Design review of a minibinder against RecA

The target is the DNA recombination protein RecA from an Acidobacteriota bacterium, possibly a single domain of it: MGHPARAHLESLLRTRKLDVTLTSAAPWRERSFDAAATGMAAIDEALGGGLRRGHVSEIVGPRSSGRTTLVCSALAEAAARGEMTALIDTSDRFDPGSAAEAGVDLSRLLWMRERGDAARALKATNLVLQAGGFGLVVFDLADVPAREVRQYPATTWMRLARVIEGTQTVALLVGAERIARSPGGVTLALGAPTPRWSGTGDRARILRGVDVQARVVAAR

The starting design is a 91-residue minibinder: MDSIEELKELLDAITELLKKYGFDVKDVFPEVEFGASDRKNLIKQLIQLVKIYIRLLKQFSEETGIDLKKELKEYKKKLKKIEEKEGIKFD

In silico complex, binder last:
């Protein structure tokens, strides 16, 4: 069975001869270009479709909060769309066997291994983003000491955002605590499962009913 | 020549050129791994890696003042020919 909403839309277009007009003024094509689903339906719904292309977003949370699950889901989803992906594995923590079992397509992943040198990893991240042609680039800083990450000025992350502005690339930072405050990006704050969803606001929404407990923190 | 061999030769050429000027890629850039098992995806991964190496060579040329414009133009041209030969387009 096909997608009823798509079939209905296509029927409407044929009836009214709107194909040409819709293509030339199709705002939903631009919105499809703007979003990259993570593959976790509740998170994608909360994000309005997914992570914004051309922006730097981040996953933050403690060990065992679901960071790896969400990263693997996003990598797998990008590869399923036919996109090339990259992982800058600053602390050499990525396990390709476990990732493949979780659905990651390793044939579309460039895995860049460091040995804890965040400065080298950052330089590599800049080069990867400048080269272009990736749908998702993950810069994993989760096991770099937070005091070291905090020493980078805010302009560090703003420069990464400028490199990909207007492109299809999503840059995704992973850390124990917030790293960037990039305009247009989001922070997915992960934590231990909570028994209920509560509260909404400009700066935070708490998801309910997912295996991974996540909160979207909108950038200001 | 096979496109995979051509791409590996480009990576080697860039690596050796940098090494000629005392810059060892492995000393300043992470070790790259990829698990491509089919030809098309391996070619895409190698193309992406060549693009990254070309950016590294360009950055090296700018930082050192060594003029590598001729080499950069040559490598970009060879890469474009490989992309055309393989019918590969990046998103």
């Amino acid at each position: 069975m096909g997608h009823p909403a798509r079939a209905h839309l296509e029927s409407l277009l044929r009836t009214r001869k709107l194909d040409v007009t819709l293509t030339s003024a199709a705002p939903w094509r631009e919105r499809s270009f703007d979003a990259a689903a993570t593959g976790m339906a509740a998170i994608d719904e909360a994000l309005g479709g997914g992570l914004r292309r051309g922006h730097v977003s981040e996953i933050v949370g403690p060990r065992s909060s679901g960071r790896t699950t969400l990263v693997c889901s996003a990598l797998a989803e990008a590869a399923a769309r036919g996109e090339m992906t990259a992982l800058i594995d600053t602390s050499d923590r990525f396990d390709p066997g476990s990732a493949a079992e979780a659905g990651v397509d390793l044939s579309r992943l460039l895995w860049m291994r460091e040995r804890g040198d965040a400065a080298r990893a950052l330089k590599a991240t800049n080069l990867v983003l400048q080269a272009g042609g990736f749908g998702l680039v993950v810069f994993d800083l989760a096991d770099v000491p937070a005091r070291e990450v905090r020493q980078y000025p805010a302009t560090t992350w703003m420069r990464l955002a400028r490199v990909i502005e207007g492109t299809q690339t999503v840059a995704l930072l992973v850390g124990a605590e917030r790293i960037a405050r990039s305009p247009g990006g989001v922070t997915l704050a992960l934590g231990a499962p909570t028994p209920r969803w509560s509260g909404t606001g400009d700066r935070a929404r708490i998801l309910r009913g997912v295996d991974v407990q996540a909160r979207v923190v909108a950038a200001r | 020549m096979d496109s995979i061999e051509e791409l590996k030769e480009l990576l080697d050429a860039i690596t050796e050129l940098l090494k000629k000027y005392g810059f060892d890629v492995k000393d300043v850039f992470p070790e790259v791994e990829f698990g491509a098992s089919d030809r098309k995806n391996l070619i895409k991964q190698l193309i992406q890696l060549v693009k990254i190496y070309i950016r590294l060579l360009k950055q090296f040329s700018e930082e050192t003042g060594i003029d590598l414009k001729k080499e950069l133009k040559e490598y970009k041209k060879k890469l474009k020919k490989i992309e055309e030969k393989e019918g590969i387009k990046f998103d």

The site spans a target strand from L109 to R113, a helix running through R120, A124, L127, V128 and A131, and loops carrying M84, S107 and G132 to F134. The binder pairs a short strand, E31 to E33, with the target's strand and lays its second helix across the neighboring, largely nonpolar surface. All structures and binding effects here are computed, not measured. Each candidate is built on and compared with the template, meaning the best design so far.

Assuming the binder acquires Q59M/F90L, the complex is predicted to be about as stable as before. On the second helix, methionine packs against the target's K123 and L127, which Q59 only grazes. Near the binder's C-terminus, leucine gives up the contact F90 makes with target M84. The two changes may offset each other, or neither may matter much.

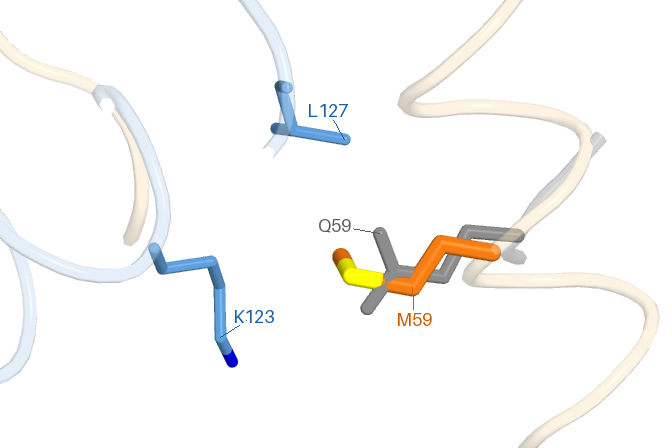
Q59M beside target K123 and L127, with the old side chain in gray, the new one in orange and target residues in blue. Throughout, dashed lines are the polar contacts of just the one model drawn; a bond that most other predictions lack is treated as absent in the text.

Grafting I52F onto the template greatly loosens its predicted grip. I52 sits on the second helix against the target's V128, A131 and F134. With phenylalanine, no reliable binding arrangement emerges, so there are no new contacts to read. The ring is probably too bulky for the space isoleucine fills.

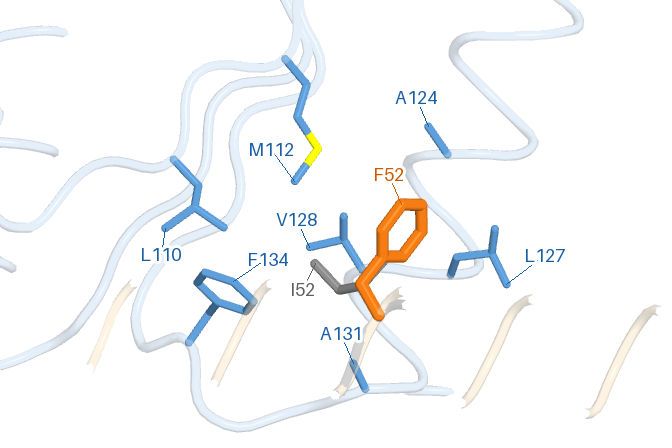
I52F superimposed on the template's complex, among target L110, M112, L127, V128, A131 and F134.

My expectation is that F29Y/A36N weakens binding severely. Both mutations lie in loops flanking the binder's strand. Tyrosine keeps F29's packing on target A124 and L127 and its backbone hydrogen bond to R120, and adds M112, while asparagine mostly loses A36's contact with S107. These changes hardly explain so large a drop. A hydroxyl in nonpolar surroundings could be costly, but neither mutation is tested alone.

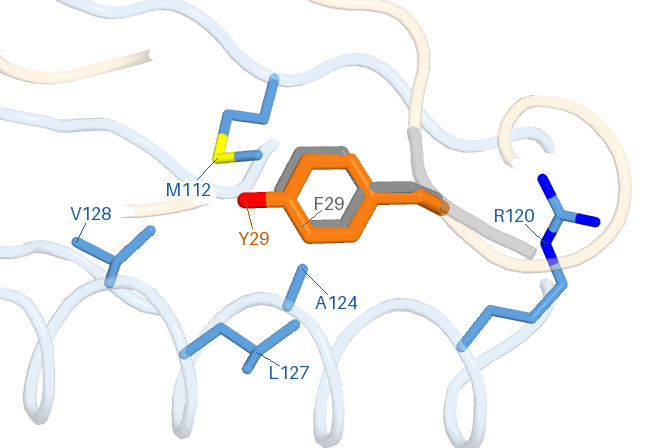
F29Y with target M112, R120, A124, L127 and V128.

Modelling E31K against the target places it about level with the template. This strand residue holds the target's R113 through a backbone-to-backbone hydrogen bond, which lysine preserves. The new positive charge near R113 has little apparent cost, suggesting that the backbone does the work here.

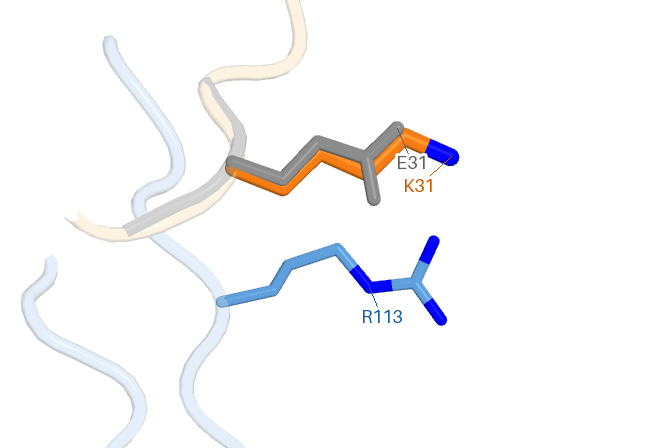
E31K next to target R113.

Predicted binding with D27H worsens sharply. In the template, D27 lies in the loop before the strand and hydrogen-bonds to target R120 through its backbone. The candidate docks differently, with histidine against the target's S107 and bonded to the backbone of L109.

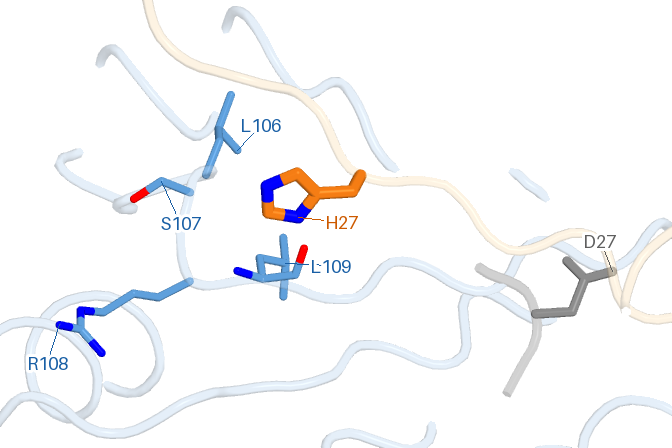
D27H with the two binders superimposed, near target L106, S107, R108 and L109.

With D27N, the binder is predicted to bind much less tightly. The docking changes again, and asparagine finds no lasting contact in place of the bond to R120. Since asparagine is nearly the size of aspartate, both results at this position may reflect the lost negative charge or a disturbed loop shape. A backbone contact alone does not explain them.

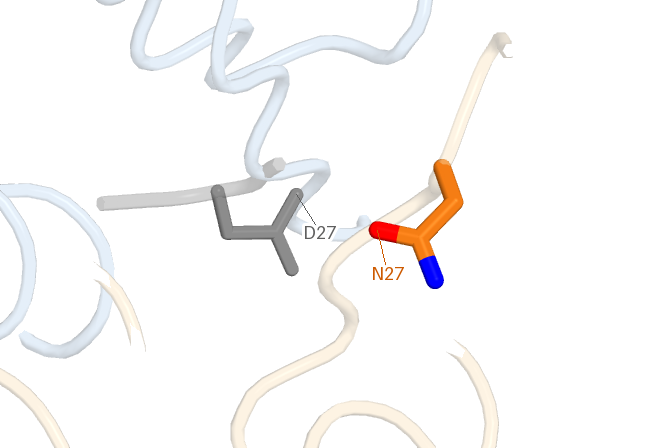
D27N with the two binders superimposed and no target residue near enough to draw.

If the binder takes Q48K, the modelled complex becomes far less stable. Q48, on the second helix, hydrogen-bonds to the backbone of target G132 and rests on G133 and F134. Lysine keeps that packing, shifts the bond to G133 and reaches M84. Contacts are not lacking, so the likely cost is a positive charge pressed into a nonpolar patch.

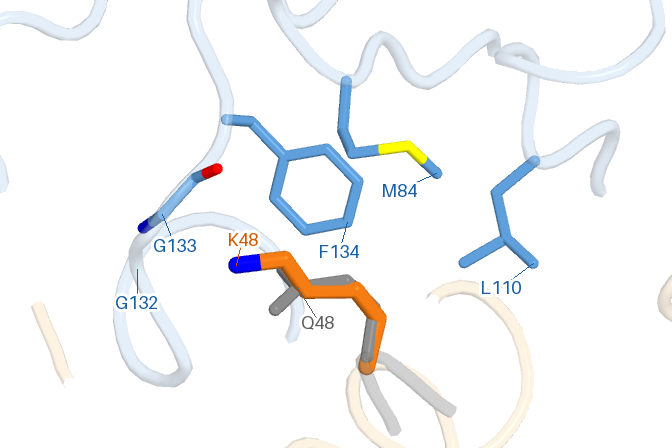
Q48K with target M84, L110, G132, G133 and F134.

Adding E33K/F90Y to the template leaves its predicted grip about the same. K33 retains the backbone pairing and packing with target W111, but replaces E33's salt bridge to R113 with a like-charge approach. The binder's E31 takes over that bridge, which may compensate. Tyrosine at 90, like leucine earlier, loses target M84.

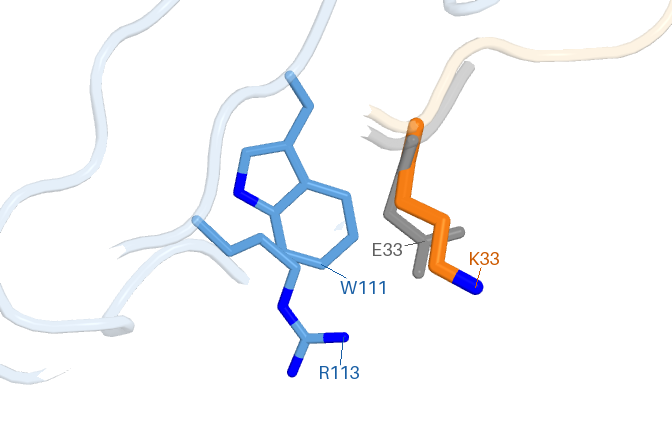
E33K beside target W111 and R113.

I expect Q48M to leave binding essentially unchanged. Methionine still lies on the target's G133 and F134 but cannot make glutamine's hydrogen bond to G132. That bond seems dispensable, or else nonpolar packing makes up for it.

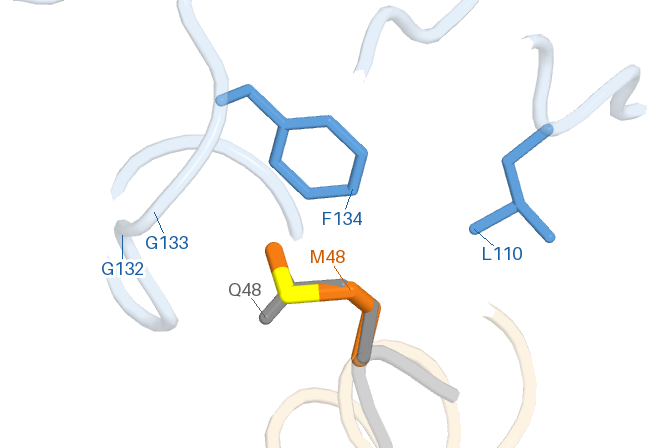
Q48M with target L110, G132, G133 and F134.

The calculation puts Q48L above the template. Leucine also forgoes the G132 bond, but packs on target M84 as well as G133 and F134. It plausibly suits the patch by reaching M84 without lysine's charge, and with a branched shape that methionine lacks. Elsewhere, the binder's D91 gains contact with target Q168, and F29 loses its bond to R120. Q48L is carried into the template.

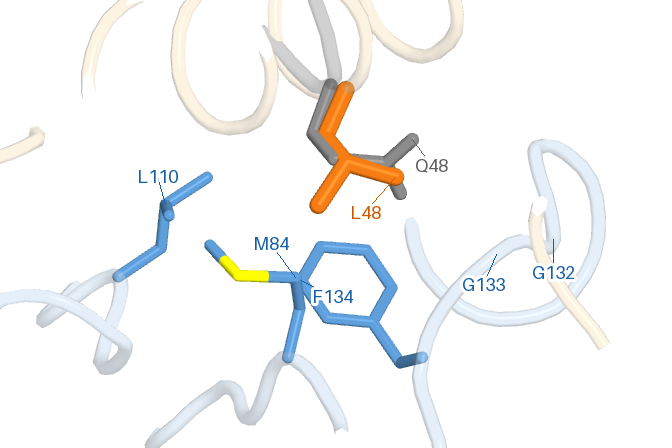
Q48L with target M84, L110, G132, G133 and F134.

Computed binding with F34L/R55V improves. Valine on the second helix drops R55's hydrogen bond to target Q130, keeps the packing on Q130 and A131, and adds L127. Just past the binder's strand, L34 only brushes target L110, where F34 packs against it. The bond from F29 to R120 also returns. A compact nonpolar residue may suit the target helix better than arginine, but the credit cannot be split, and both mutations join the template.

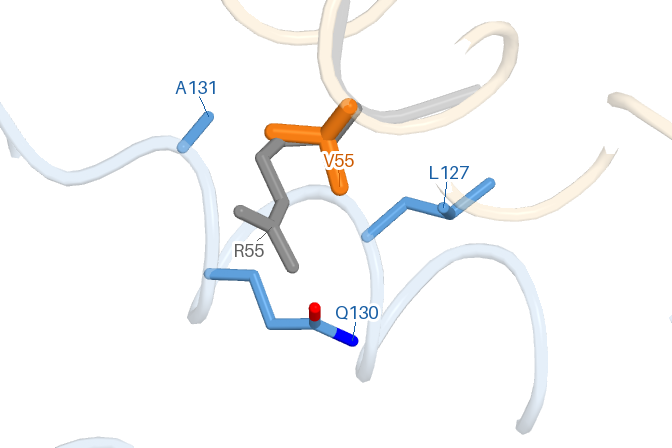
R55V against target L127, Q130 and A131.

Given I52G/L56R, the binder appears in the model to bind far less tightly. Glycine abandons the target's V128 and F134 and scarcely reaches A131, while arginine stays on L127 as L56 does. A cavity at 52, a helix weakened by glycine and a charge on a nonpolar surface could each contribute.

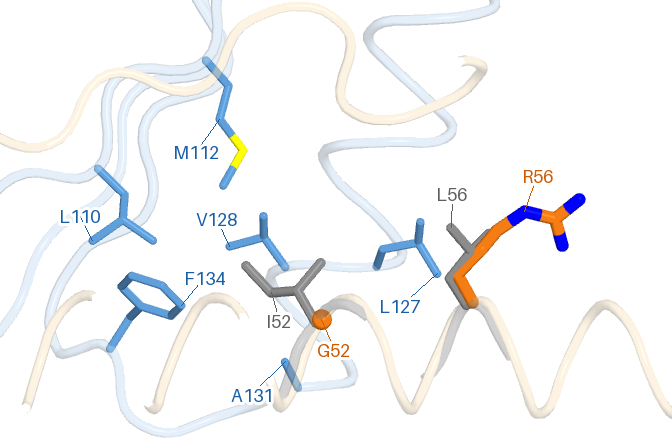
I52G/L56R with target L110, M112, L127, V128, A131 and F134.

Assuming the binder acquires L48T, the complex is expected to be less stable. In the current template, L48 touches target M84, L110, G133 and F134, whereas threonine keeps only M84 and F134. Being shorter and more polar, it probably covers the patch less well.

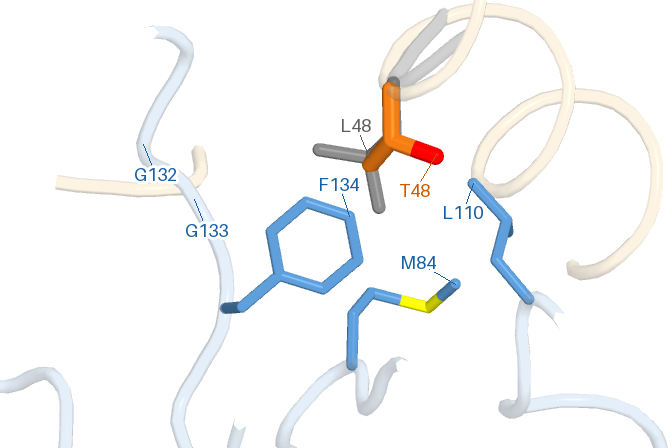
L48T with target M84, L110, G132, G133 and F134.

Grafting K51R onto the template makes little difference to its predicted grip. Lysine on the second helix only skims the target's A131 and G132, and arginine does the same while also brushing G133. This looks like an edge position that tolerates a conservative swap.

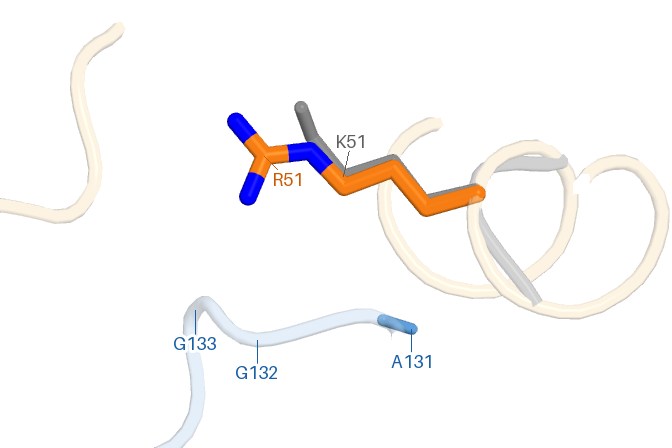
K51R near target A131, G132 and G133.

My prediction is that G35N/Q45K leaves binding about where it is. Loop position 35 makes only glancing contact with either residue. On the second helix, Q45 hydrogen-bonds to the backbone of target L106, S107 and L109 and packs on L110. Lysine loses the S107 bond but keeps the others and lies along S107 to L110, apparently an adequate substitute.

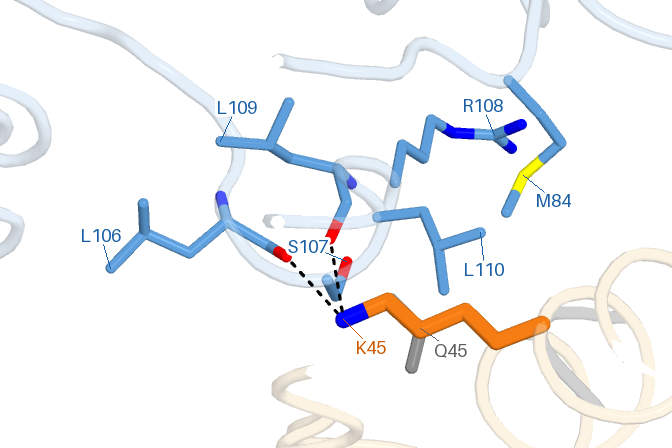
Q45K with target M84 and L106 through L110.

The best design overall carries F34L/Q48L/R55V and is predicted to bind far better than the starting design, with a confidently modelled interface: MDSIEELKELLDAITELLKKYGFDVKDVFPEVELGASDRKNLIKQLILLVKIYIVLLKQFSEETGIDLKKELKEYKKKLKKIEEKEGIKFD

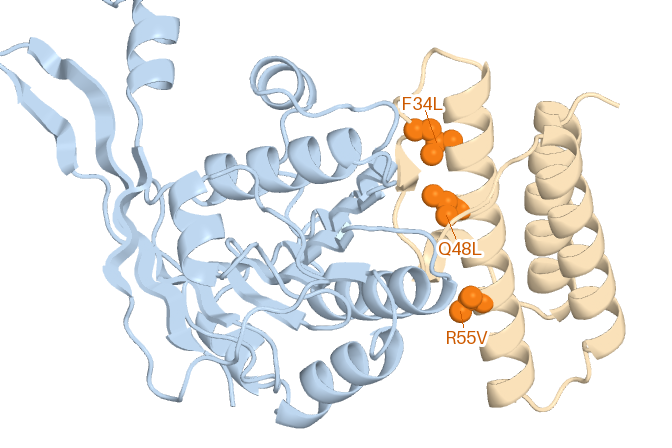
The final complex, with the target in pale blue, the binder in pale orange and the side chains that differ from the start as orange spheres.

For this target, the predictions favor a binder that pairs its backbone at 31 and 33 with the target's R113 and W111 and presents a nonpolar helix face alongside. That face works best with leucine at 48 over target M84, L110, G133 and F134, and isoleucine at 52 against V128, A131 and F134. V55 and L56 extend it to target L127, though the support for V55 is shared with L34. In the loop by target R120, the predictions favor keeping D27 and, less certainly, F29. Binder positions 31, 33, 35, 45, 51, 59 and 90 appear more forgiving, although most were changed in pairs and the strand always kept one glutamate near R113. The changes to avoid are lysine or threonine at 48, an aromatic ring at 52, histidine or asparagine at 27, and the combinations I52G/L56R and F29Y/A36N.